The target is a polymerase beta nucleotidyltransferase domain-containing protein from Roseobacteraceae, possibly just one domain of it. The site spans helices, a strand and nearby loops, mixing aromatic side chains with charged ones.

Target sequence: MTRFEVLLEQRRQLHLKAAMAAWQTIHAQLASKGIEHELFGSLAKGDFREHSDIDLMILGKLTWEERAMVRRIAEDTASNAQVALDLFFAEDFNEKKILALLEH

Starting binder, a 117-residue nanobody: QVQLVESGGGLVQPGGSLRLSCAASRSISDDEWVGWYRQAPGKERESVASHRGDRPPEYADSVKGRFTISRDNAKNTVYLQMNSLKPEDTAVYYCTTEGFPKARISWGQGTQVTVSS

The two are predicted to dock like this:
Amino acid sequence: MTRFEVLLEQRRQLHLKAAMAAWQTIHAQLASKGIEHELFGSLAKGDFREHSDIDLMILGKLTWEERAMVRRIAEDTASNAQVALDLFFAEDFNEKKILALLEH
Amino acid sequence: QVQLVESGGGLVQPGGSLRLSCAASRSISDDEWVGWYRQAPGKERESVASHRGDRPPEYADSVKGRFTISRDNAKNTVYLQMNSLKPEDTAVYYCTTEGFPKARISWGQGTQVTVSS
Repeated sequence: MTRFEVLLEQRRQLHLKAAMAAWQTIHAQLASKGIEHELFGSLAKGDFREHSDIDLMILGKLTWEERAMVRRIAEDTASNAQVALDLFFAEDFNEKKILALLEH
Repeated sequence: QVQLVESGGGLVQPGGSLRLSCAASRSISDDEWVGWYRQAPGKERESVASHRGDRPPEYADSVKGRFTISRDNAKNTVYLQMNSLKPEDTAVYYCTTEGFPKARISWGQGTQVTVSS
């Protein structure tokens, strides 16, 4: 393994650690408020890379105030960890589209 | 990324009316939420009104019956009609959209509404 490849792997592992910690914080806070959610994408599959996003699906039907609370929790946590976040609300999609998103 | 520009704010006496406009840099789909937030000095930003597609608009209890959100998709514009204004309505009002399929919120720069004698 070249020096360059070693440095890239170190950065990937640091980013993965930050993303997992942010996810764990988001998960705990959403769970404490009874907000159903599901992690998907590269972090869930184990192929997370340096520039990968946390992909989070929010389940159930929410008021706009509840959506705002979820966004604050998830986006602030990810921003503080310097990890990108893609947020999806299942109520905005039909079932076929939800299944397609979750497989990625 | 959508850019949002609010207008129509100003100084108005209690009991008066204002209509805020929010021009978007692109068309806003019926699948996208549109909304208005406000922030008074020393207070947290609060949701005022929101709307998506054919769903009924949602309003904060403090503005129900007085404020009406609407949109004109042909003009890429969101409106907030504010009637029976009270001093407590004094705030900076922000237009928002929430994107689709990724739920990213976009904010305008805000427009000042001042309700005072």

Numbering runs sequentially along each chain, without an antibody scheme. Every structure here, and every gain, loss or tie, is computed rather than measured.

At the start, the binder's Trp33, Tyr37, Ser47, Ser50 and Glu58 gather around the target's Trp64. CDR2 also reaches the target's acidic Glu91 and Asp92, while CDR3 lies along the strand from Asp86 to Phe89. Each variant is built on, and compared with, the best so far: the working design.

## F100P and P101H

Would swapping the starting design for the F100P, P101H variant improve our binder?

Result: No, a large predicted setback. In the starting CDR3, Phe100 rests against the target's Asp92 and Phe93, and Pro101 against Phe88 and Phe93. The variant cannot be placed reliably on the target. Moving the proline may reshape the loop, though neither mutation can be blamed alone.

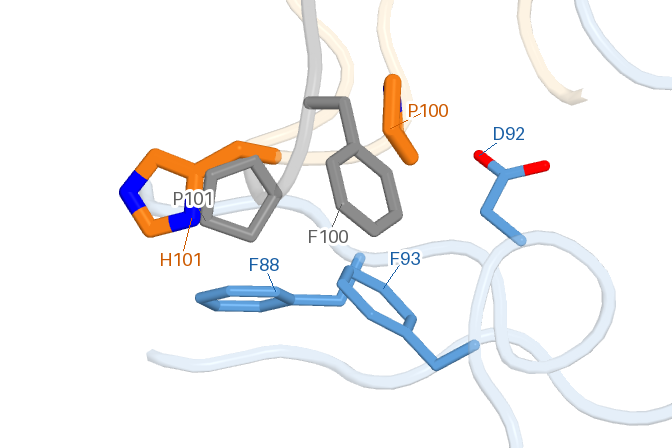
F100P and P101H near Phe88, Asp92 and Phe93, with old side chains gray, new ones orange and target residues blue. Throughout, dashed lines are the polar contacts of just the one model drawn; only those that persist from model to model count as bonds in the text.

## I105M

Is I105M enhancing, neutral or detrimental for affinity?

Result: Enhancing, by prediction. In CDR3, Ile105 touches the target's Arg71; Met105 touches both Arg71 and Trp64. Binder Glu58 and Glu98 gain packing against Thr63 and Arg71 respectively, and binder Arg55 shifts its hydrogen bond from Glu91's backbone to Leu62's. Flexible, unbranched methionine may simply fit better. I105M joins the working design.

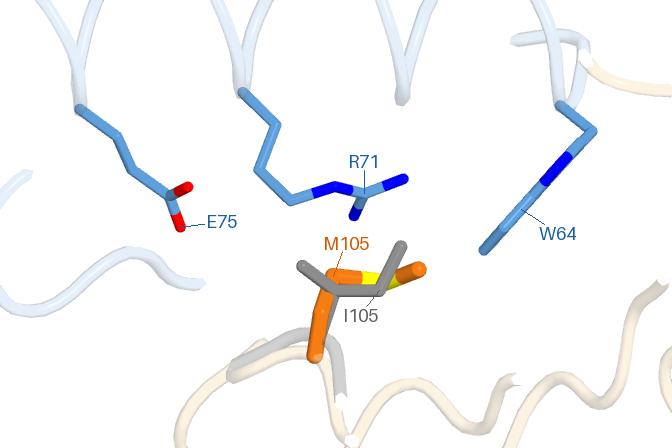
I105M beside the target's Trp64, Arg71 and Glu75.

## F100L

Does F100L make this a weaker binder?

Result: Not weaker, just about equivalent in the prediction. Leucine keeps phenylalanine's contacts with the target's Asp92 and Phe93, although binder Arg52 stops packing against Asp92. An aromatic ring seems optional here. The working design keeps Phe100.

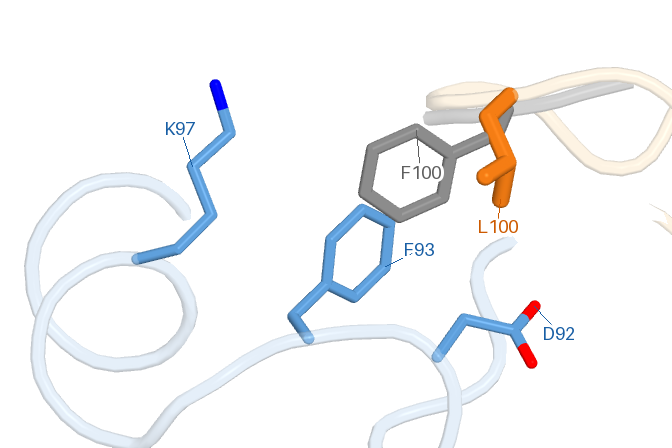
F100L with the target's Asp92, Phe93 and Lys97.

## P101Y

Suppose we introduce P101Y. What happens to binding?

Result: Predicted binding drops sharply. Proline meets the target's Phe88 and Phe93, but tyrosine meets only Phe88. Binder Arg104 loses a salt bridge to Asp86, and binder Arg52 loses its Asp92 packing and sits near the similarly charged Arg67. Proline's compact, rigid ring may help position CDR3.

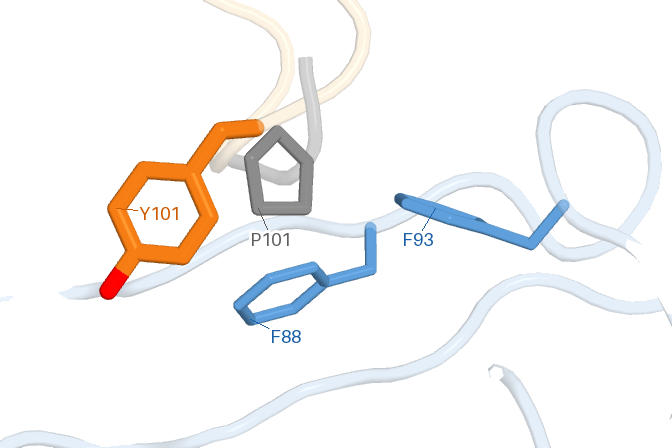
P101Y next to the target's Phe88 and Phe93.

## R52Y

Would R52Y make the binder better?

Result: Probably not; it looks far worse. In the working design, Arg52 of CDR2 hydrogen-bonds to the backbone of the target's Glu91 and lies against Asp92, forming a salt bridge. Tyrosine yields no dependable model of the complex. A bulky, uncharged ring may suit this acidic patch poorly.

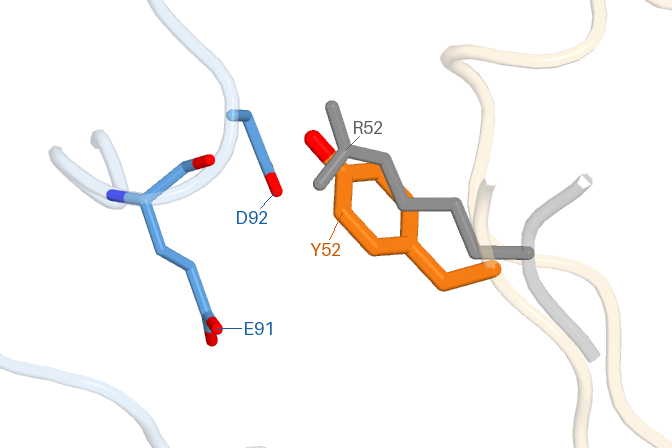
R52Y, overlaid on the earlier design's pose, near the target's Glu91 and Asp92.

## P101I and R104I

Would trading the working design for the P101I, R104I variant be a step up?

Result: No, a major setback in the model. The mutations remove the CDR3 proline touching the target's Phe88 and Phe93, and the arginine paired with its Asp86. With the variant's placement uncertain, altered loop shape, lost charge or both could be responsible.

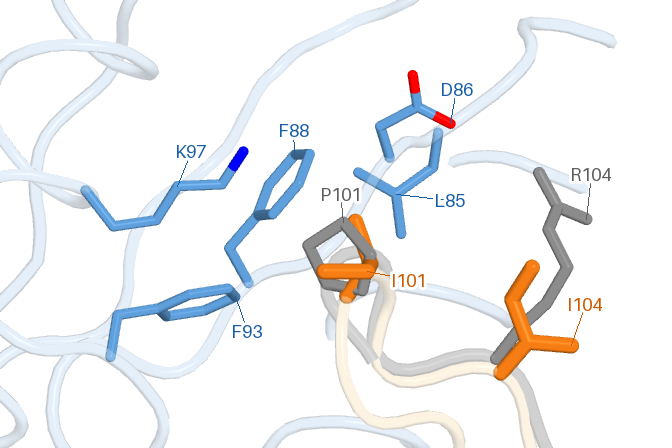
P101I and R104I with target residues including Asp86, Phe88 and Phe93.

## R55Y

How should we classify R55Y: enhancing, neutral or detrimental?

Result: Detrimental to predicted affinity. Arg55 in CDR2 forms a salt bridge with the target's Glu91 and a hydrogen bond to its Leu62 backbone. Tyrosine makes no lasting contact, and binder Arg52 loses its packing against Asp92. Arginine's reach and charge probably matter here.

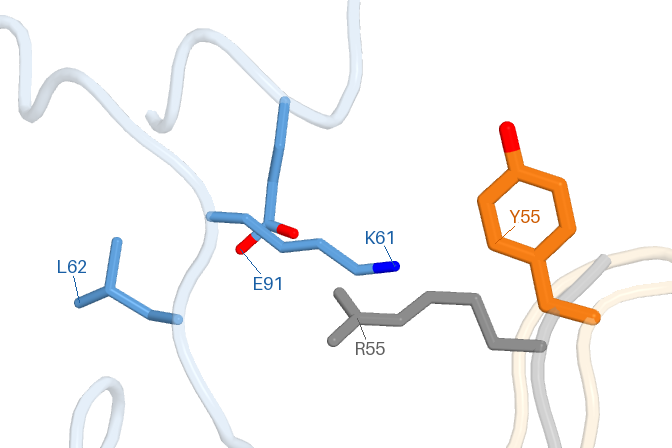
R55Y near the target's Lys61, Leu62 and Glu91.

## K102Y

Might K102Y weaken the binder?

Result: Yes, it is predicted to be much weaker. Lys102 in CDR3 lies against the target's Asp86 and Phe88 and pairs its charge with Asp86. Tyrosine could offer packing but no salt bridge, which may be why no convincing bound arrangement emerges.

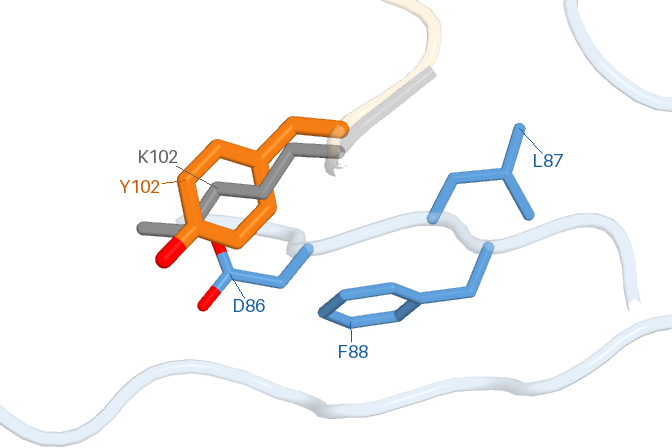
K102Y beside the target's Asp86, Leu87 and Phe88.

## R52K

What happens to binding if we introduce R52K?

Result: Computed binding decreases. Lysine preserves the salt bridge to the target's Asp92, but loses the packing there and the hydrogen bond to Glu91's backbone. Charge alone apparently cannot reproduce what arginine's broad, flat tip does.

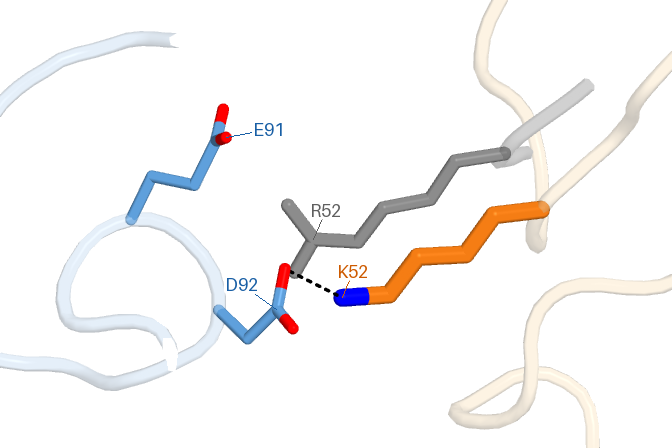
R52K facing the target's Glu91 and Asp92.

## W33S and R52Y

Would W33S together with R52Y make a better binder?

Result: Probably not; the pair looks much worse. Trp33 in CDR1 normally presses against the target's Trp64 and Arg67, while Arg52 engages Glu91 and Asp92. The variant has no trustworthy placement. R52Y alone already does that, so the cost of shrinking Trp33 remains unknown.

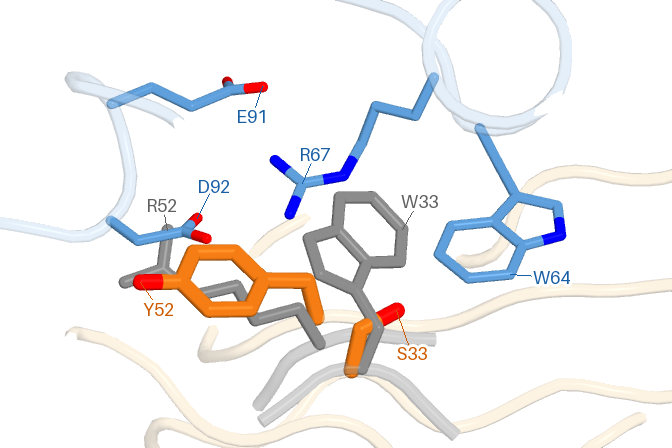
W33S and R52Y, overlaid on the earlier design's pose, with the target's Trp64, Arg67, Glu91 and Asp92.

## D31N and R52G

Would switching to the D31N, R52G variant improve on the working design?

Result: Yes, a predicted improvement. Asp31 in CDR1 only grazes the target's Asp92, whereas Asn31 hydrogen-bonds to its backbone. Gly52 gives up arginine's contacts with Glu91 and Asp92, and binder Arg104 loses its salt bridge to Asp86.

Removing a negative charge near Asp92 may make a positive partner less necessary, and glycine may leave the loops room to settle. The two effects cannot be separated, and both mutations enter the working design.

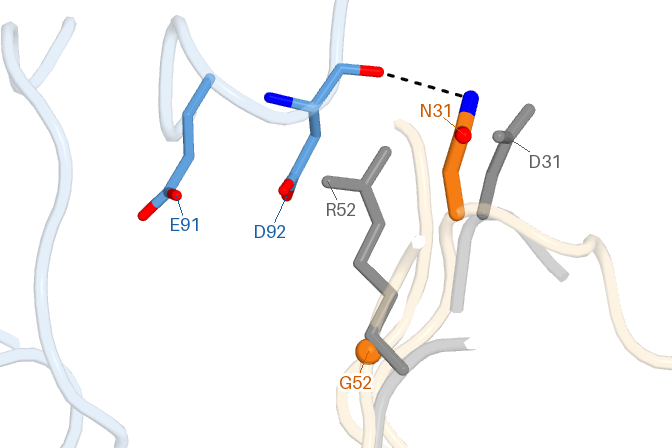
D31N and R52G near the target's Glu91 and Asp92.

## S50A

Is the effect of S50A on affinity enhancing, neutral or detrimental?

Result: Enhancing, as modelled. Both serine and alanine at this CDR2 position sit against the target's Trp64, so the contacts do not explain the gain. Dropping a polar hydroxyl beside an aromatic ring may make burial easier. S50A is carried forward.

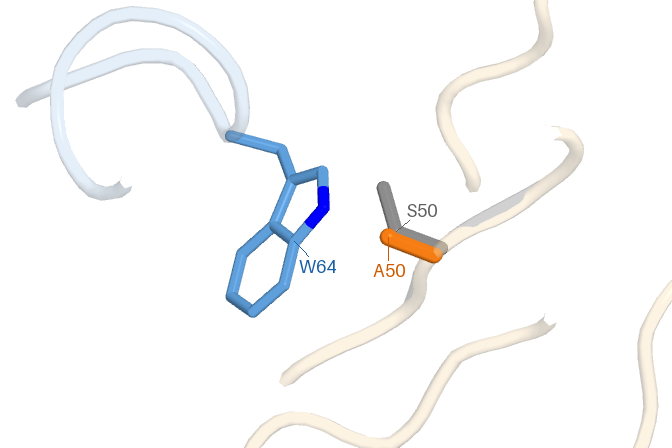
S50A beside the target's Trp64.

## A103L and R104K

Do A103L and R104K together weaken the binder?

Result: Yes, far weaker binding is expected. Ala103 in CDR3 makes a backbone-to-backbone hydrogen bond with the target's Leu87 and nestles against Leu87 and Phe89. Binder Arg104 has no persistent contact by now. The variant cannot be docked with confidence; leucine may crowd the backbone pairing, though it is not tested alone.

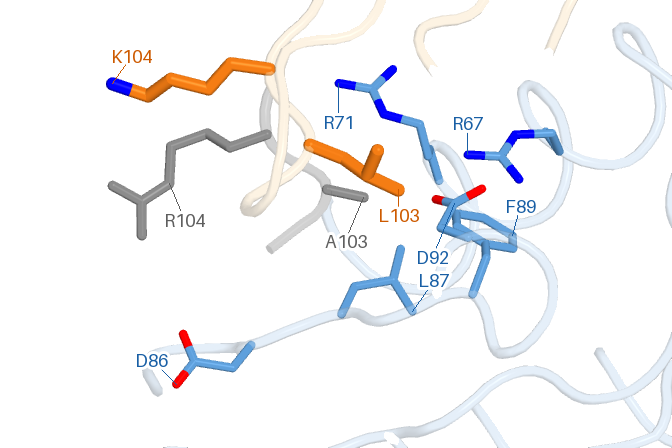
A103L and R104K with target residues including Asp86, Leu87 and Phe89.

## F100L in a new background

Say we introduce F100L into the updated working design. What does binding do?

Result: Predicted binding stays roughly put. Leucine again covers the target's Asp92 and Phe93, and binder Pro101 picks up contact with Phe88 to no clear benefit. Either hydrophobic side chain seems to serve, and Phe100 stays.

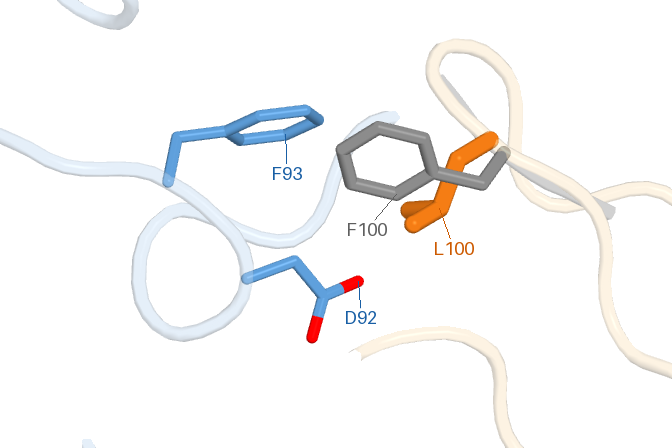
F100L against the target's Asp92 and Phe93.

## N31Y

Would N31Y improve the binder?

Result: Probably not; it looks worse. Asn31 touches the target's Asp92 and hydrogen-bonds to its backbone, while tyrosine merely brushes it. Binder Arg104 regains its Asp86 salt bridge, but Ala103 loses packing against the target's Leu87. A small amide seems better matched to this spot than a large ring.

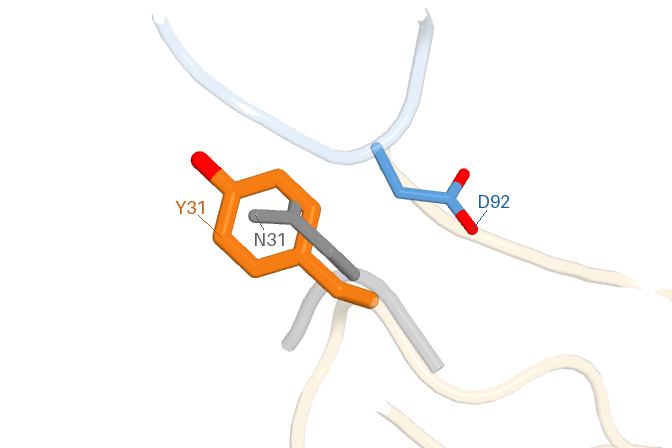
N31Y next to the target's Asp92.

## E58F

Would replacing the working design with the E58F variant help?

Result: No, the prediction is a sideways move. Glu58 in CDR2 contacts the target's Thr63 and Trp64 and hydrogen-bonds to the Trp64 backbone. Phenylalanine instead leans on Trp64 and Glu65. Binder Tyr37 loses its hydrogen bond to Trp64, and binder Glu98 its contact with Phe89. New packing may offset these losses. Glu58 stays.

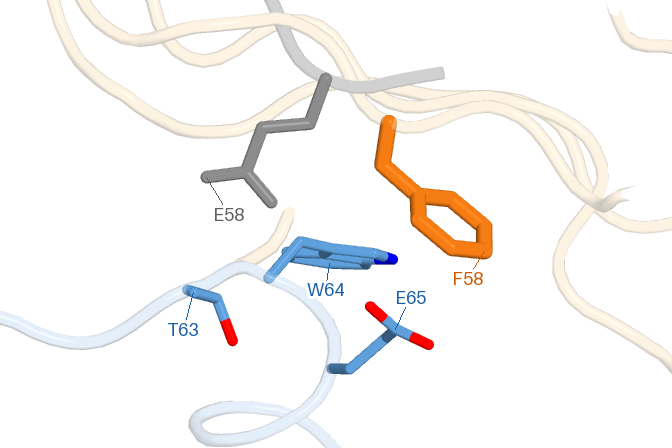
E58F with the target's Thr63, Trp64 and Glu65.

## P101K and K102N

Enhancing, neutral or detrimental: where does P101K with K102N fall?

Result: Strongly detrimental, by prediction. The pair replaces the proline resting on the target's Phe93 and the lysine engaging Asp86 and Phe88, and no reliable complex results. A lysine one position earlier apparently cannot compensate, though each mutation's share is unknown.

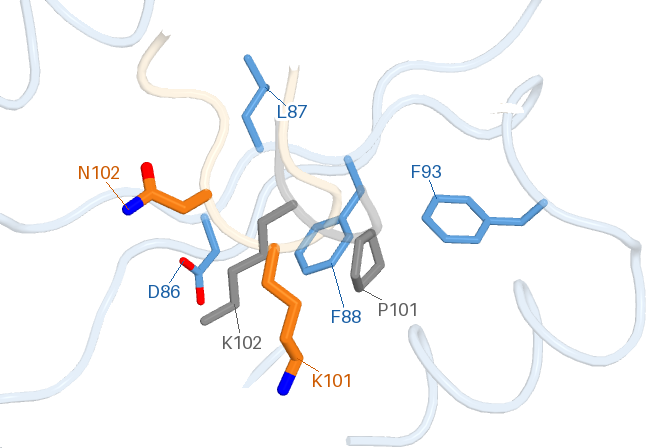
P101K and K102N near the target's Asp86, Leu87, Phe88 and Phe93.

## G52R and M105I

Does restoring two starting residues, through G52R and M105I, make the binder weaker?

Result: Yes, much weaker in the model. Unlike glycine, Arg52 packs and forms a salt bridge with the target's Asp92, but it also sits near the positive Arg67. Ile105 touches Trp64 and Arg71 just as methionine does, so contacts alone do not distinguish those two.

Elsewhere, binder Asn31 loses its hydrogen bond to Asp92, Glu98 its packing with Phe89, and Ala103 its packing with Leu87, while Arg104 regains the Asp86 salt bridge. The pair may disturb the wider fit more than the salt bridges repay.

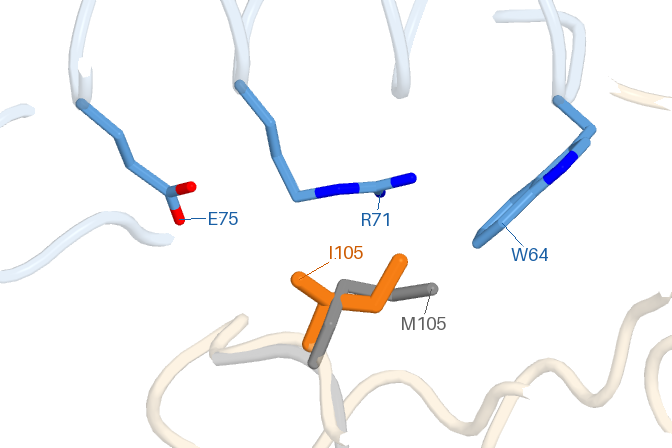
M105I beside the target's Trp64, Arg71 and Glu75.

## The final design

The best design carries D31N, S50A, R52G and I105M. It is predicted to be far better than the start, with a confidently modelled interface.

Final sequence: QVQLVESGGGLVQPGGSLRLSCAASRSISDNEWVGWYRQAPGKERESVAAHGGDRPPEYADSVKGRFTISRDNAKNTVYLQMNSLKPEDTAVYYCTTEGFPKARMSWGQGTQVTVSS

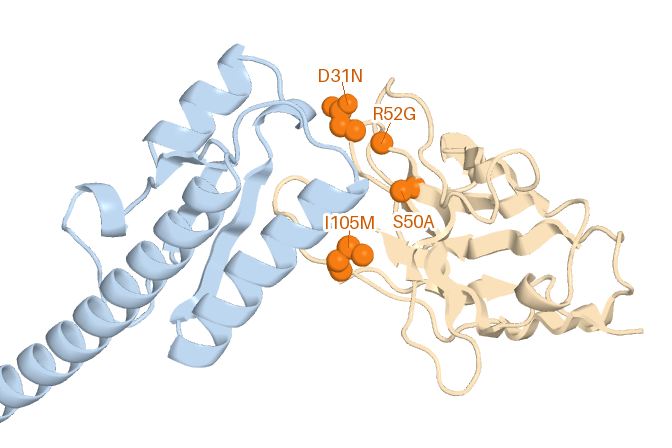
The final complex, with the target pale blue, the binder pale orange and side chains that differ from the start as orange spheres.

## What this target wants

The predictions favor a snug surround for the target's Trp64: alanine at binder position 50 and flexible methionine at 105, alongside Trp33, Tyr37 and Ser47. Binder Glu98 pairs with the target's Arg67 and Arg71, though it, Tyr37 and Ser47 are never mutated. Position 58 accepts glutamate or phenylalanine.

Along the target's strand and Phe93, the models favor a CDR3 with phenylalanine or leucine at 100, proline at 101, lysine at 102 to meet Asp86, and small alanine at 103 for backbone pairing with Leu87. Every variant that alters positions 101 to 103 fares far worse.

At the target's Glu91 and Asp92, the predictions favor binder Arg55, plus Asn31 combined with Gly52. They argue against tyrosine at any of those three positions, and against pursuing extra salt bridges at the expense of the surrounding hydrogen bonds and packing.